How do you hold on to a surface built mostly from small side chains, alanine, glycine, serine, threonine and valine, with only a few charges nearby? That is the problem posed by this site on the phosphate ABC transporter substrate-binding protein from Pseudoalteromonas xiamenensis. Proteins of this family capture phosphate for import into the cell. Our binder is a nanobody. Everything here is computed, not measured: the poses come from a structure prediction model, and each reported effect rests on how that model scores the interface.

The target sequence is: MLLSMSPAVSAEVAVIVHPSNNVALDKAEIERIFLGKSKAFSSGETAIPTNLAAGAATRSEFEDKVLGRTSAQVNAYWAKLVFTGKGTKPKELDSDGQVTEFVAGNVGAIAYVAASSVTGNVKVVATF

The nanobody we start from, our first template, is: EVQLVESGGGLVQAGGSLRLSCVASGILSSSTILAWYRQPPGNERDWVATITRNGTSYADSVKGRFTVSRDNAKNTLYLQMNSLEPEDTATYYCWDTKRQIWGQGTLVTVSS

In silico complex, binder last:
Amino acid sequence: MLLSMSPAVSAEVAVIVHPSNNVALDKAEIERIFLGKSKAFSSGETAIPTNLAAGAATRSEFEDKVLGRTSAQVNAYWAKLVFTGKGTKPKELDSDGQVTEFVAGNVGAIAYVAASSVTGNVKVVATF
Amino acid sequence: EVQLVESGGGLVQAGGSLRLSCVASGILSSSTILAWYRQPPGNERDWVATITRNGTSYADSVKGRFTVSRDNAKNTLYLQMNSLEPEDTATYYCWDTKRQIWGQGTLVTVSS
Repeated sequence: MLLSMSPAVSAEVAVIVHPSNNVALDKAEIERIFLGKSKAFSSGETAIPTNLAAGAATRSEFEDKVLGRTSAQVNAYWAKLVFTGKGTKPKELDSDGQVTEFVAGNVGAIAYVAASSVTGNVKVVATF
Repeated sequence: EVQLVESGGGLVQAGGSLRLSCVASGILSSSTILAWYRQPPGNERDWVATITRNGTSYADSVKGRFTVSRDNAKNTLYLQMNSLEPEDTATYYCWDTKRQIWGQGTLVTVSS
């Protein structure tokens, strides 16, 4: 049998921020923040990027659609930055609910959840 | 190619109600995430509400008074505003979170 894997299910990923954060964000700015290349939003507010735990399907979707990288490539990227003292990995949380709660409580937070999981007092600044 | 056109704004007394519409020129799907924002005179644009396939979210200042909904057959997003206060005076915009496009806005004025 050919490798007849079903086409990957395209699950939309919503990038969320605290309601008080009024900056406009495009894909490139989000990428720079999550790769540690930008430490602040264009407003000057410190950015606090937050990941889901390794292995989460939504994290893999975000890495592919927004970062243009596989999970292995992202892991290698951060391993090098951390080892050379040039960056700190984003914090990790275990669920979309924990991510949403963190973002709702922290003015500089930026994170992602499955688009179907958007709830609570957070605002969506981009969908992928 | 998608354009968003807001309507339904106007002058209303405090305590009153108003329903805003945002019509999209393209096709909306149930998975499209749409939002309402508002810009009070002389101020920045503030987030009001978001609607997704599975739910809604609201800024604290409007929770319990405003309801966002959608009619995909009509490609229309709605904002039902109840118990209006003078602080709700603003130009209201709809926003497509994926295409990152704004409508032209509709003015709501709430008199005391």

Both chains are numbered sequentially from their first residue. Each design mutates the current template, and only a predicted improvement replaces it.

The first design mutates asparagine 54 to arginine and tyrosine 58 to arginine, both in CDR2, and threonine 97 to arginine in CDR3. Think of this trio as a large predicted downgrade to binding. In the template, Asn54 hydrogen-bonds to the backbone of the target's Ser116, Tyr58 grazes the target's Gly120 and Asn121, and Thr97 packs on Val124 and hydrogen-bonds to Thr127. The mutant has no reliable docked pose, so we have no new contacts to read. Three long, charged side chains at once may simply be too much for this surface. The template stays.

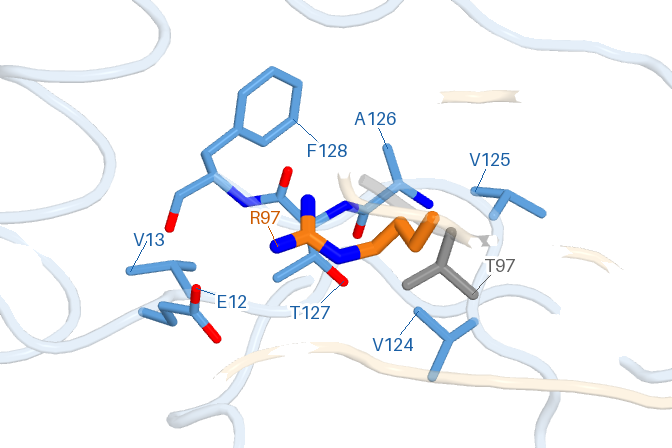
Threonine 97 to arginine, laid onto the earlier pose, with the old side chain gray, the new one orange, and target residues including Glu12, Val124 and Thr127 blue. These views use one predicted model apiece and draw its polar contacts as dashes; a bond that most other predictions lack is treated as absent in the text.

Next, asparagine 54 to arginine is paired with threonine 97 to serine. The pair was evaluated for its effect on binding to the target, and the predicted call is strongly unfavorable. Again the model finds no dependable pose. Serine keeps threonine's hydroxyl, so the contacts don't explain so large a drop, and we can't say which mutation is responsible. The template is unchanged.

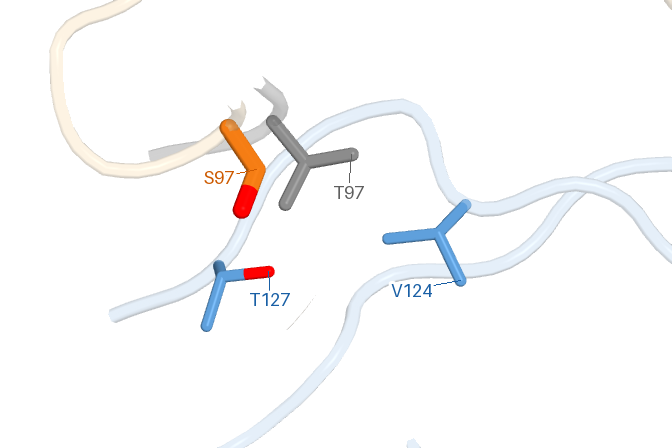
Threonine 97 to serine, laid onto the earlier pose, near the target's Val124 and Thr127.

Now threonine 97 to serine comes with glutamine 100 to leucine, also in CDR3. The double change hurts predicted binding badly. In the template, the Gln100 side chain hydrogen-bonds to the backbone of the target's Leu25 and Val125. Leucine's side chain cannot hydrogen-bond, which may contribute, but the pose is too uncertain to check. We keep the template.

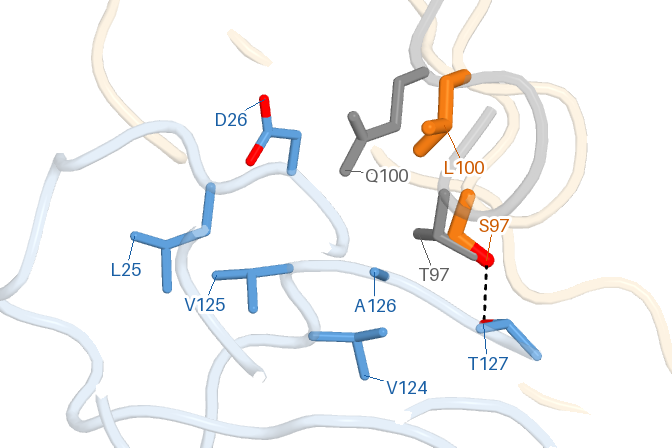
Threonine 97 to serine and glutamine 100 to leucine, near the target's Leu25, Val125 and Thr127.

This design takes serine 31 to arginine in CDR1, with threonine 52 to serine and tyrosine 58 to aspartate in CDR2. Think of the set as a predicted downgrade to binding, plain rather than drastic. Residue 31 shifts from grazing the target's Glu12 to grazing Ser10, and Asp58 touches only Asn121, lightly. Thr52 packs on Val118, while Ser52 just brushes it, probably because serine is smaller. Elsewhere, Ile33 gains Val118, but Lys98 loses its packing on Thr127 and Gln100 its bond to Val125. The template holds.

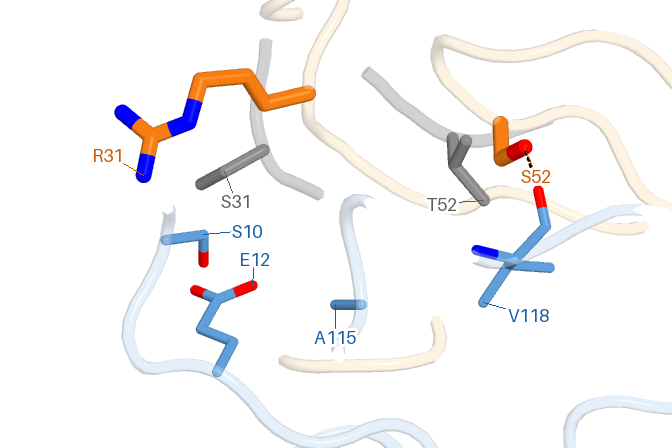
Serine 31 to arginine and threonine 52 to serine, near the target's Ser10, Glu12, Ala115 and Val118.

Three CDR2 mutations follow: threonine 50 to glutamine, glycine 55 to asparagine and serine 57 to alanine. They were evaluated together for their effect on binding to the target, and the predicted call is favorable, by a plain margin. Thr50 only grazed Val124. Gln50 hydrogen-bonds to the backbone of the target's Val122 and Val124 and packs on Lys123 and Val124, presumably because its side chain is longer and still polar. Asn55 adds a hydrogen bond to the backbone of Val118, and Ala57 packs on Gly120. Gln100 does lose its bond to Val125. The three share the credit, and this design becomes the template.

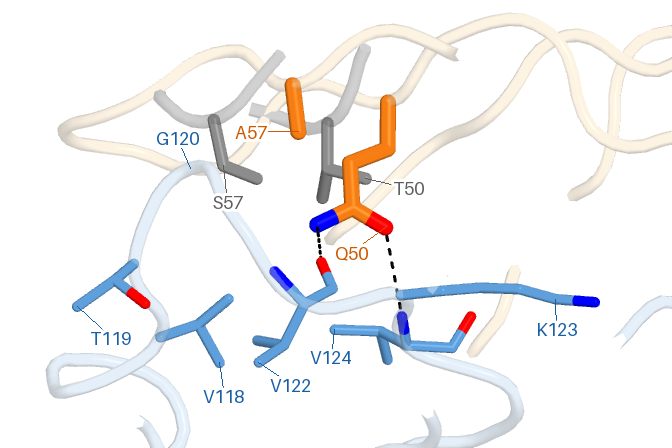
Threonine 50 to glutamine and serine 57 to alanine, near the target's Gly120, Val122, Lys123 and Val124.

On the new template, we try glutamine 50 to arginine, asparagine 55 to aspartate and alanine 57 to proline. The triple change hurts predicted binding severely, and no trustworthy pose emerges. Arginine places a positive charge close to the target's Lys123, a plausible source of repulsion, though the other two mutations may matter as much. The template remains.

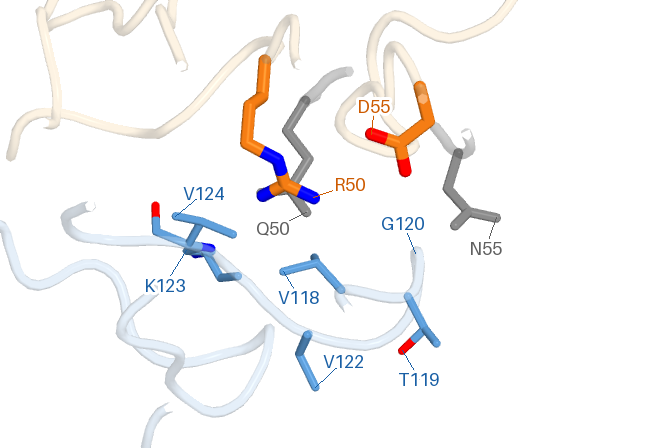
Glutamine 50 to arginine and asparagine 55 to aspartate, near the target's Val118, Val122, Lys123 and Val124.

Here alanine 57 becomes glutamate and threonine 97 becomes valine. Think of the pair as a large predicted downgrade to binding. Thr97 packs on the target's Val124 and Ala126 and hydrogen-bonds to Thr127. Valine is close to threonine in size but has no hydroxyl, so a lost side-chain hydrogen bond is a fair suspicion. Without a settled pose, it stays a suspicion, and the template stays too.

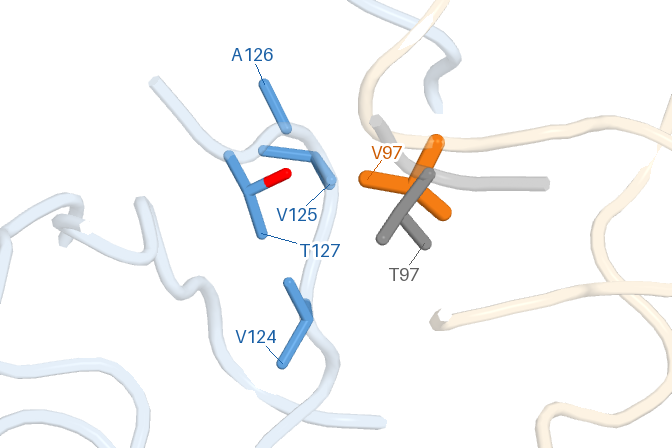
Threonine 97 to valine, near the target's Val124, Ala126 and Thr127.

Alanine 57 to glutamate returns, this time with lysine 98 to glutamate in CDR3. The pair was evaluated for its effect on binding to the target, and the predicted call is strongly unfavorable. Lys98 forms a salt bridge with the target's Glu12. Glutamate would set negative against negative, which likely hurts, although Ala57 has changed as well and the model offers no firm pose. We go back to the template.

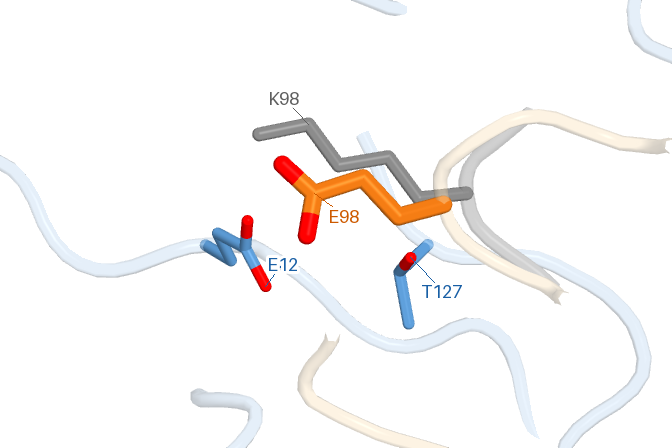
Lysine 98 to glutamate, laid onto the earlier pose, near the target's Glu12 and Thr127.

The next set is isoleucine 33 to valine in CDR1, with threonine 52 to glutamine and threonine 56 to glutamate in CDR2. This change hurts predicted binding by a large margin, yet here we can read the contacts. Ile33 packs on the target's Val124 and Thr127; the smaller Val33 keeps only Val124. Gln52 gives up its predecessor's packing on Val118 for a hydrogen bond to the backbone of Ala115. Residue 56 grazes Gly120 either way. Less hydrophobic coverage may be part of the story, but these modest shifts don't account for the whole fall. The template stands.

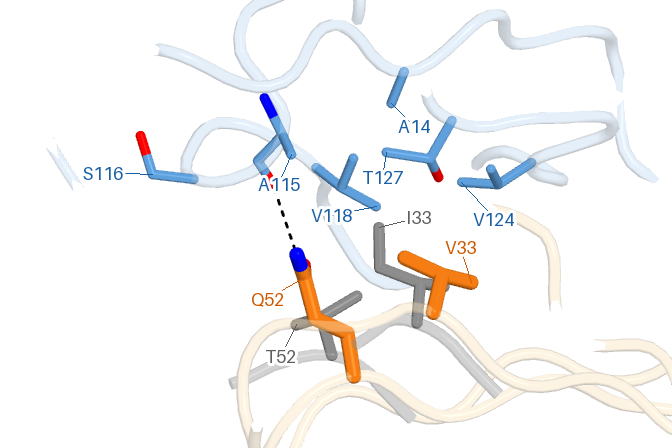
Isoleucine 33 to valine and threonine 52 to glutamine, near the target's Ala115, Val118, Val124 and Thr127.

Now a pair we have met before, asparagine 54 to arginine with threonine 97 to serine, goes onto the current template. Think of it, in this setting, as a predicted upgrade to binding, of plain size. Arg54 makes no steady contact. Ser97 keeps both hydrogen bonds to the target's Thr127 but loses the packing on Val124 and Ala126. Around them, the Arg45 backbone bonds to Asn22, Trp95 packs on Val125, and Gln100 regains its bond to the Val125 backbone. Perhaps the smaller serine lets its neighbors settle closer. The same pair failed on the starting sequence, so the background matters. This is the new template.

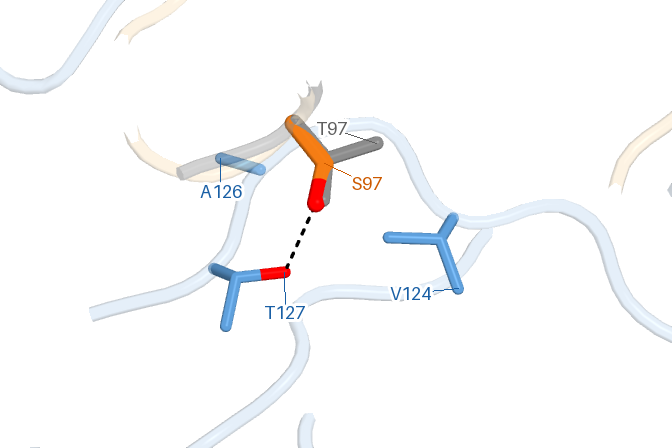
Threonine 97 to serine, near the target's Val124, Ala126 and Thr127.

Isoleucine 33 to threonine is combined with glutamine 50 to leucine. The two were evaluated for their effect on binding to the target, and the predicted call is strongly unfavorable, with no credible pose. Leucine's side chain cannot make Gln50's hydrogen bonds to the backbone of Val122 and Val124, a likely cost. Thr33 is also more polar where Ile33 packs on Val124. The template is kept.

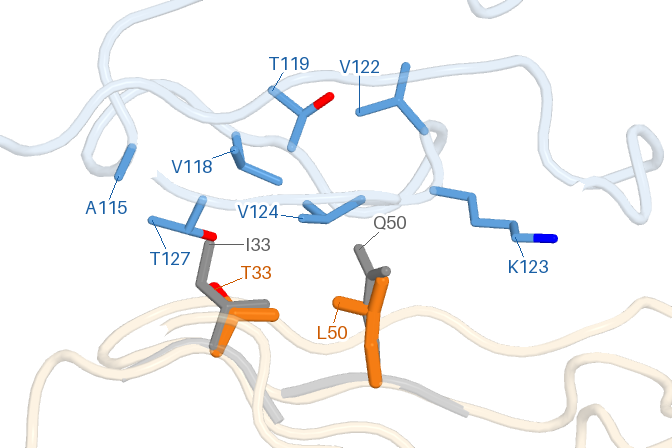
Isoleucine 33 to threonine and glutamine 50 to leucine, laid onto the earlier pose, near the target's Val118, Val122 and Val124.

This design carries threonine 52 to tryptophan, threonine 56 to valine and serine 97 to tyrosine. The triple change hurts predicted binding greatly, and the docked arrangement is lost. Thr52 packs on Val118 and Ser97 bonds to Thr127, both through small side chains. Large aromatic rings at both places probably crowd the interface. The template carries on.

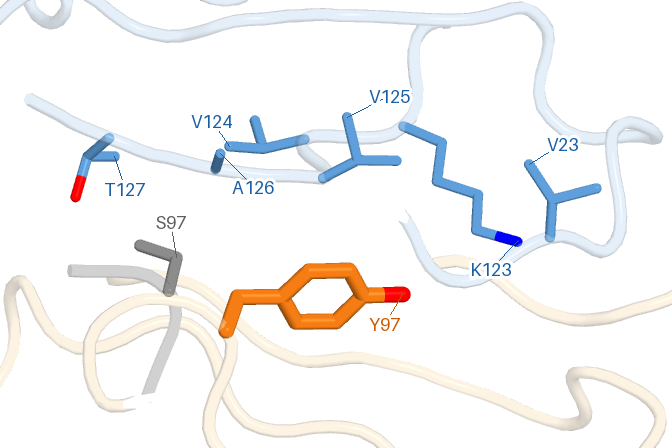
Serine 97 to tyrosine, near the target's Val124, Ala126 and Thr127.

Glutamine 50 to methionine is tried with tryptophan 95 to valine in CDR3. Think of the pair as a large predicted downgrade to binding. Methionine is long enough but lacks glutamine's amide, and valine offers far less surface than Trp95, which packs on the target's Val124 and Val125. Either loss could contribute; with no reliable pose, we can't separate them. No change to the template.

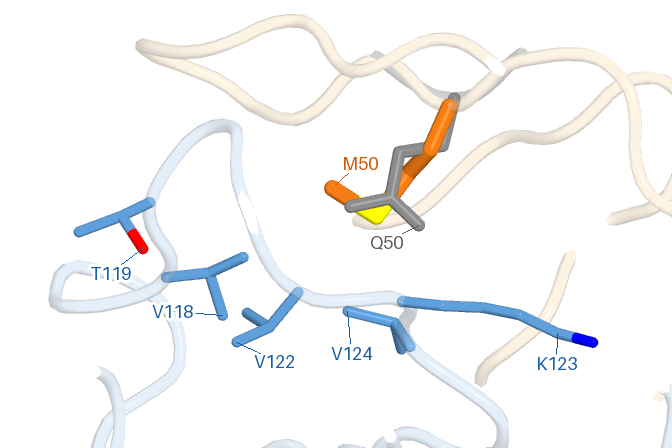
Glutamine 50 to methionine, laid onto the earlier pose, near the target's Val122, Lys123 and Val124.

Two CDR2 positions change next: arginine 53 to serine and asparagine 55 to serine. The pair was evaluated for its effect on binding to the target, and the predicted call is favorable, again by a plain margin. Residue 53 has no steady target contact before or after. Ser55 keeps Asn55's hydrogen bond to the backbone of Val118 and its packing on Thr119. The visible gain is next door, where Arg54 now packs on Ser116, possibly helped by smaller neighbors. This design becomes the template.

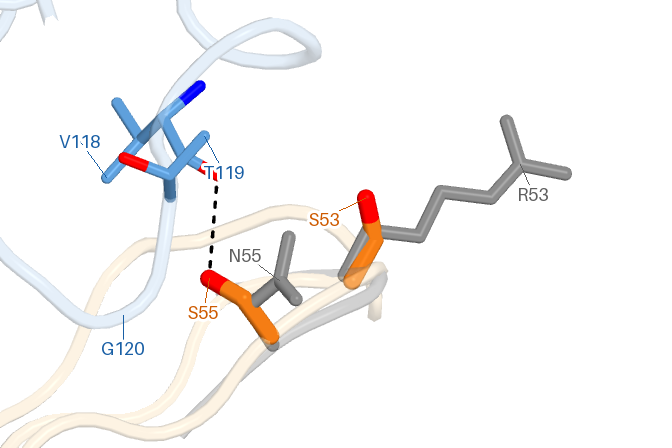
Arginine 53 to serine and asparagine 55 to serine, near the target's Val118, Thr119 and Gly120.

From there, we take serine 55 to glycine, alanine 57 to serine and serine 97 to threonine. The triple change hurts predicted binding by a large margin. Gly55, having no side chain, loses the bond to Val118 and the packing on Thr119. Ser57 still packs on Gly120, and Thr97 even regains Val124 and Ala126 while keeping Thr127. With gains and losses this mixed, the contacts don't fully explain the fall. The template stays put.

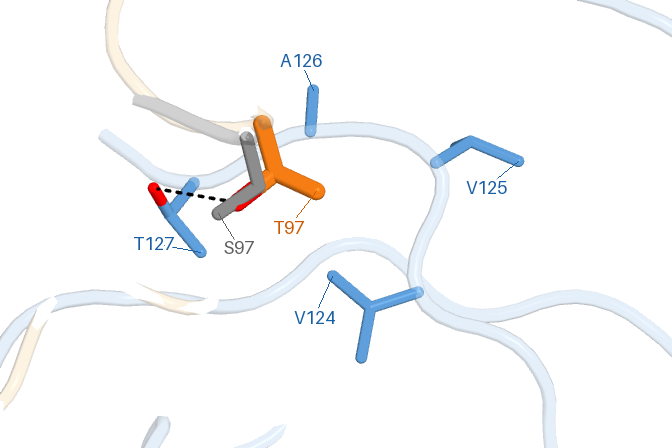
Serine 97 to threonine, near the target's Val124, Ala126 and Thr127.

Isoleucine 33 to methionine joins serine 97 to asparagine. Think of the pair as a large predicted downgrade to binding. Asparagine is polar, like serine, but bulkier, so size may be the trouble beside Thr127. Met33 could equally be at fault, since no firm pose survives. The template is retained.

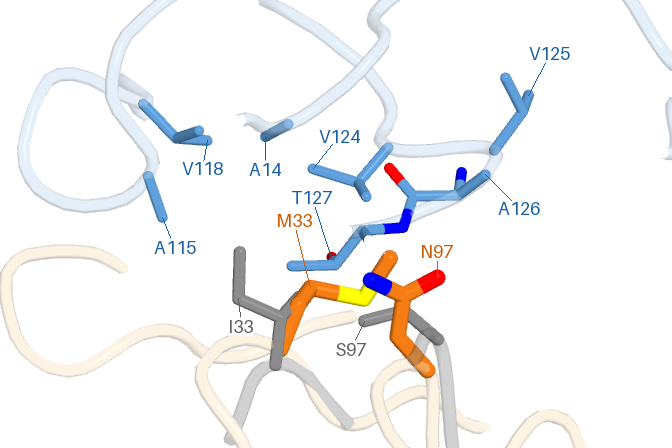
Isoleucine 33 to methionine and serine 97 to asparagine, laid onto the earlier pose, near the target's Ala115, Val124 and Thr127.

Then come serine 55 to isoleucine, alanine 57 to leucine and lysine 98 to arginine. The set was evaluated for its effect on binding to the target, and the predicted call is strongly unfavorable, without a usable pose. Arginine preserves the positive charge facing Glu12, so lost charge is not the obvious culprit. Isoleucine's side chain cannot hydrogen-bond to the Val118 backbone, and that may weigh more. The template survives.

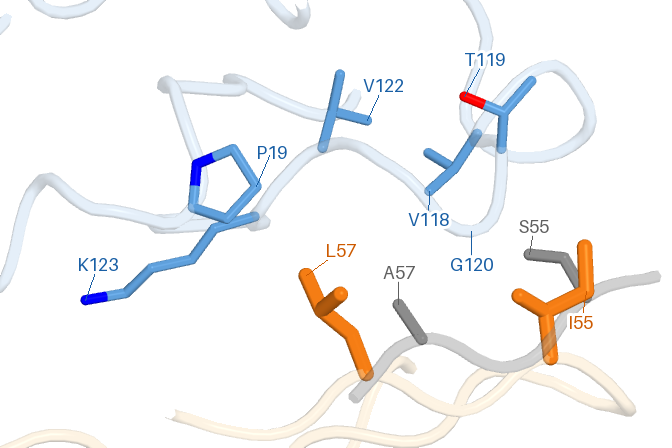
Serine 55 to isoleucine and alanine 57 to leucine, near the target's Val118, Thr119 and Gly120.

So the overall best is the design that brought in Ser53 and Ser55, predicted to be far better than the starting nanobody: EVQLVESGGGLVQAGGSLRLSCVASGILSSSTILAWYRQPPGNERDWVAQITSRSTAYADSVKGRFTVSRDNAKNTLYLQMNSLEPEDTATYYCWDSKRQIWGQGTLVTVSS

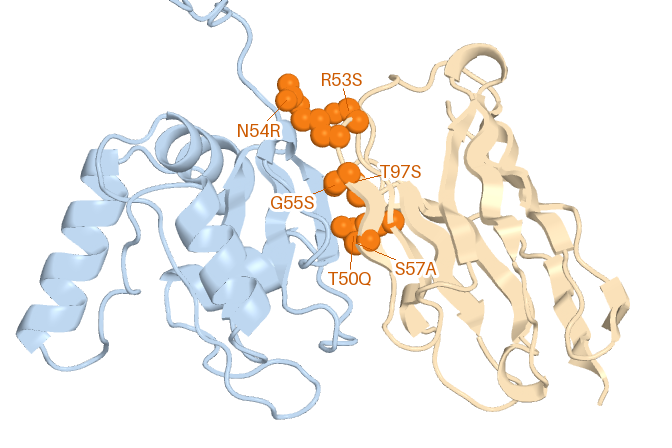
The whole final complex, with the target pale blue, the nanobody pale orange, and the side chains that differ from the start shown as orange spheres.

What does this target want from a binder? The predictions favor reaching its backbone with polar side chains: glutamine at 50 for Val122 and Val124, a small serine at 55 for Val118, and glutamine at 100 for Val125. At 97, they favor a small hydroxyl residue bonding to Thr127; serine wins in the later background, while arginine, valine, tyrosine and asparagine all appear only in failed combinations. Alanine suits 57, against Gly120. Isoleucine at 33 and tryptophan at 95 supply hydrophobic cover over the valines, threonine at 52 covers Val118, and lysine at 98 pairs with Glu12.

What to avoid, on the same evidence, is bulk at 97, losing the amide at 50, and negative charge at 98. Keep some doubt, because every design changed several residues at once, and no single mutation was tested alone. The pair at 54 and 97 makes the point best: it failed in one background and helped in another, so a mutation is best judged in the template that will carry it.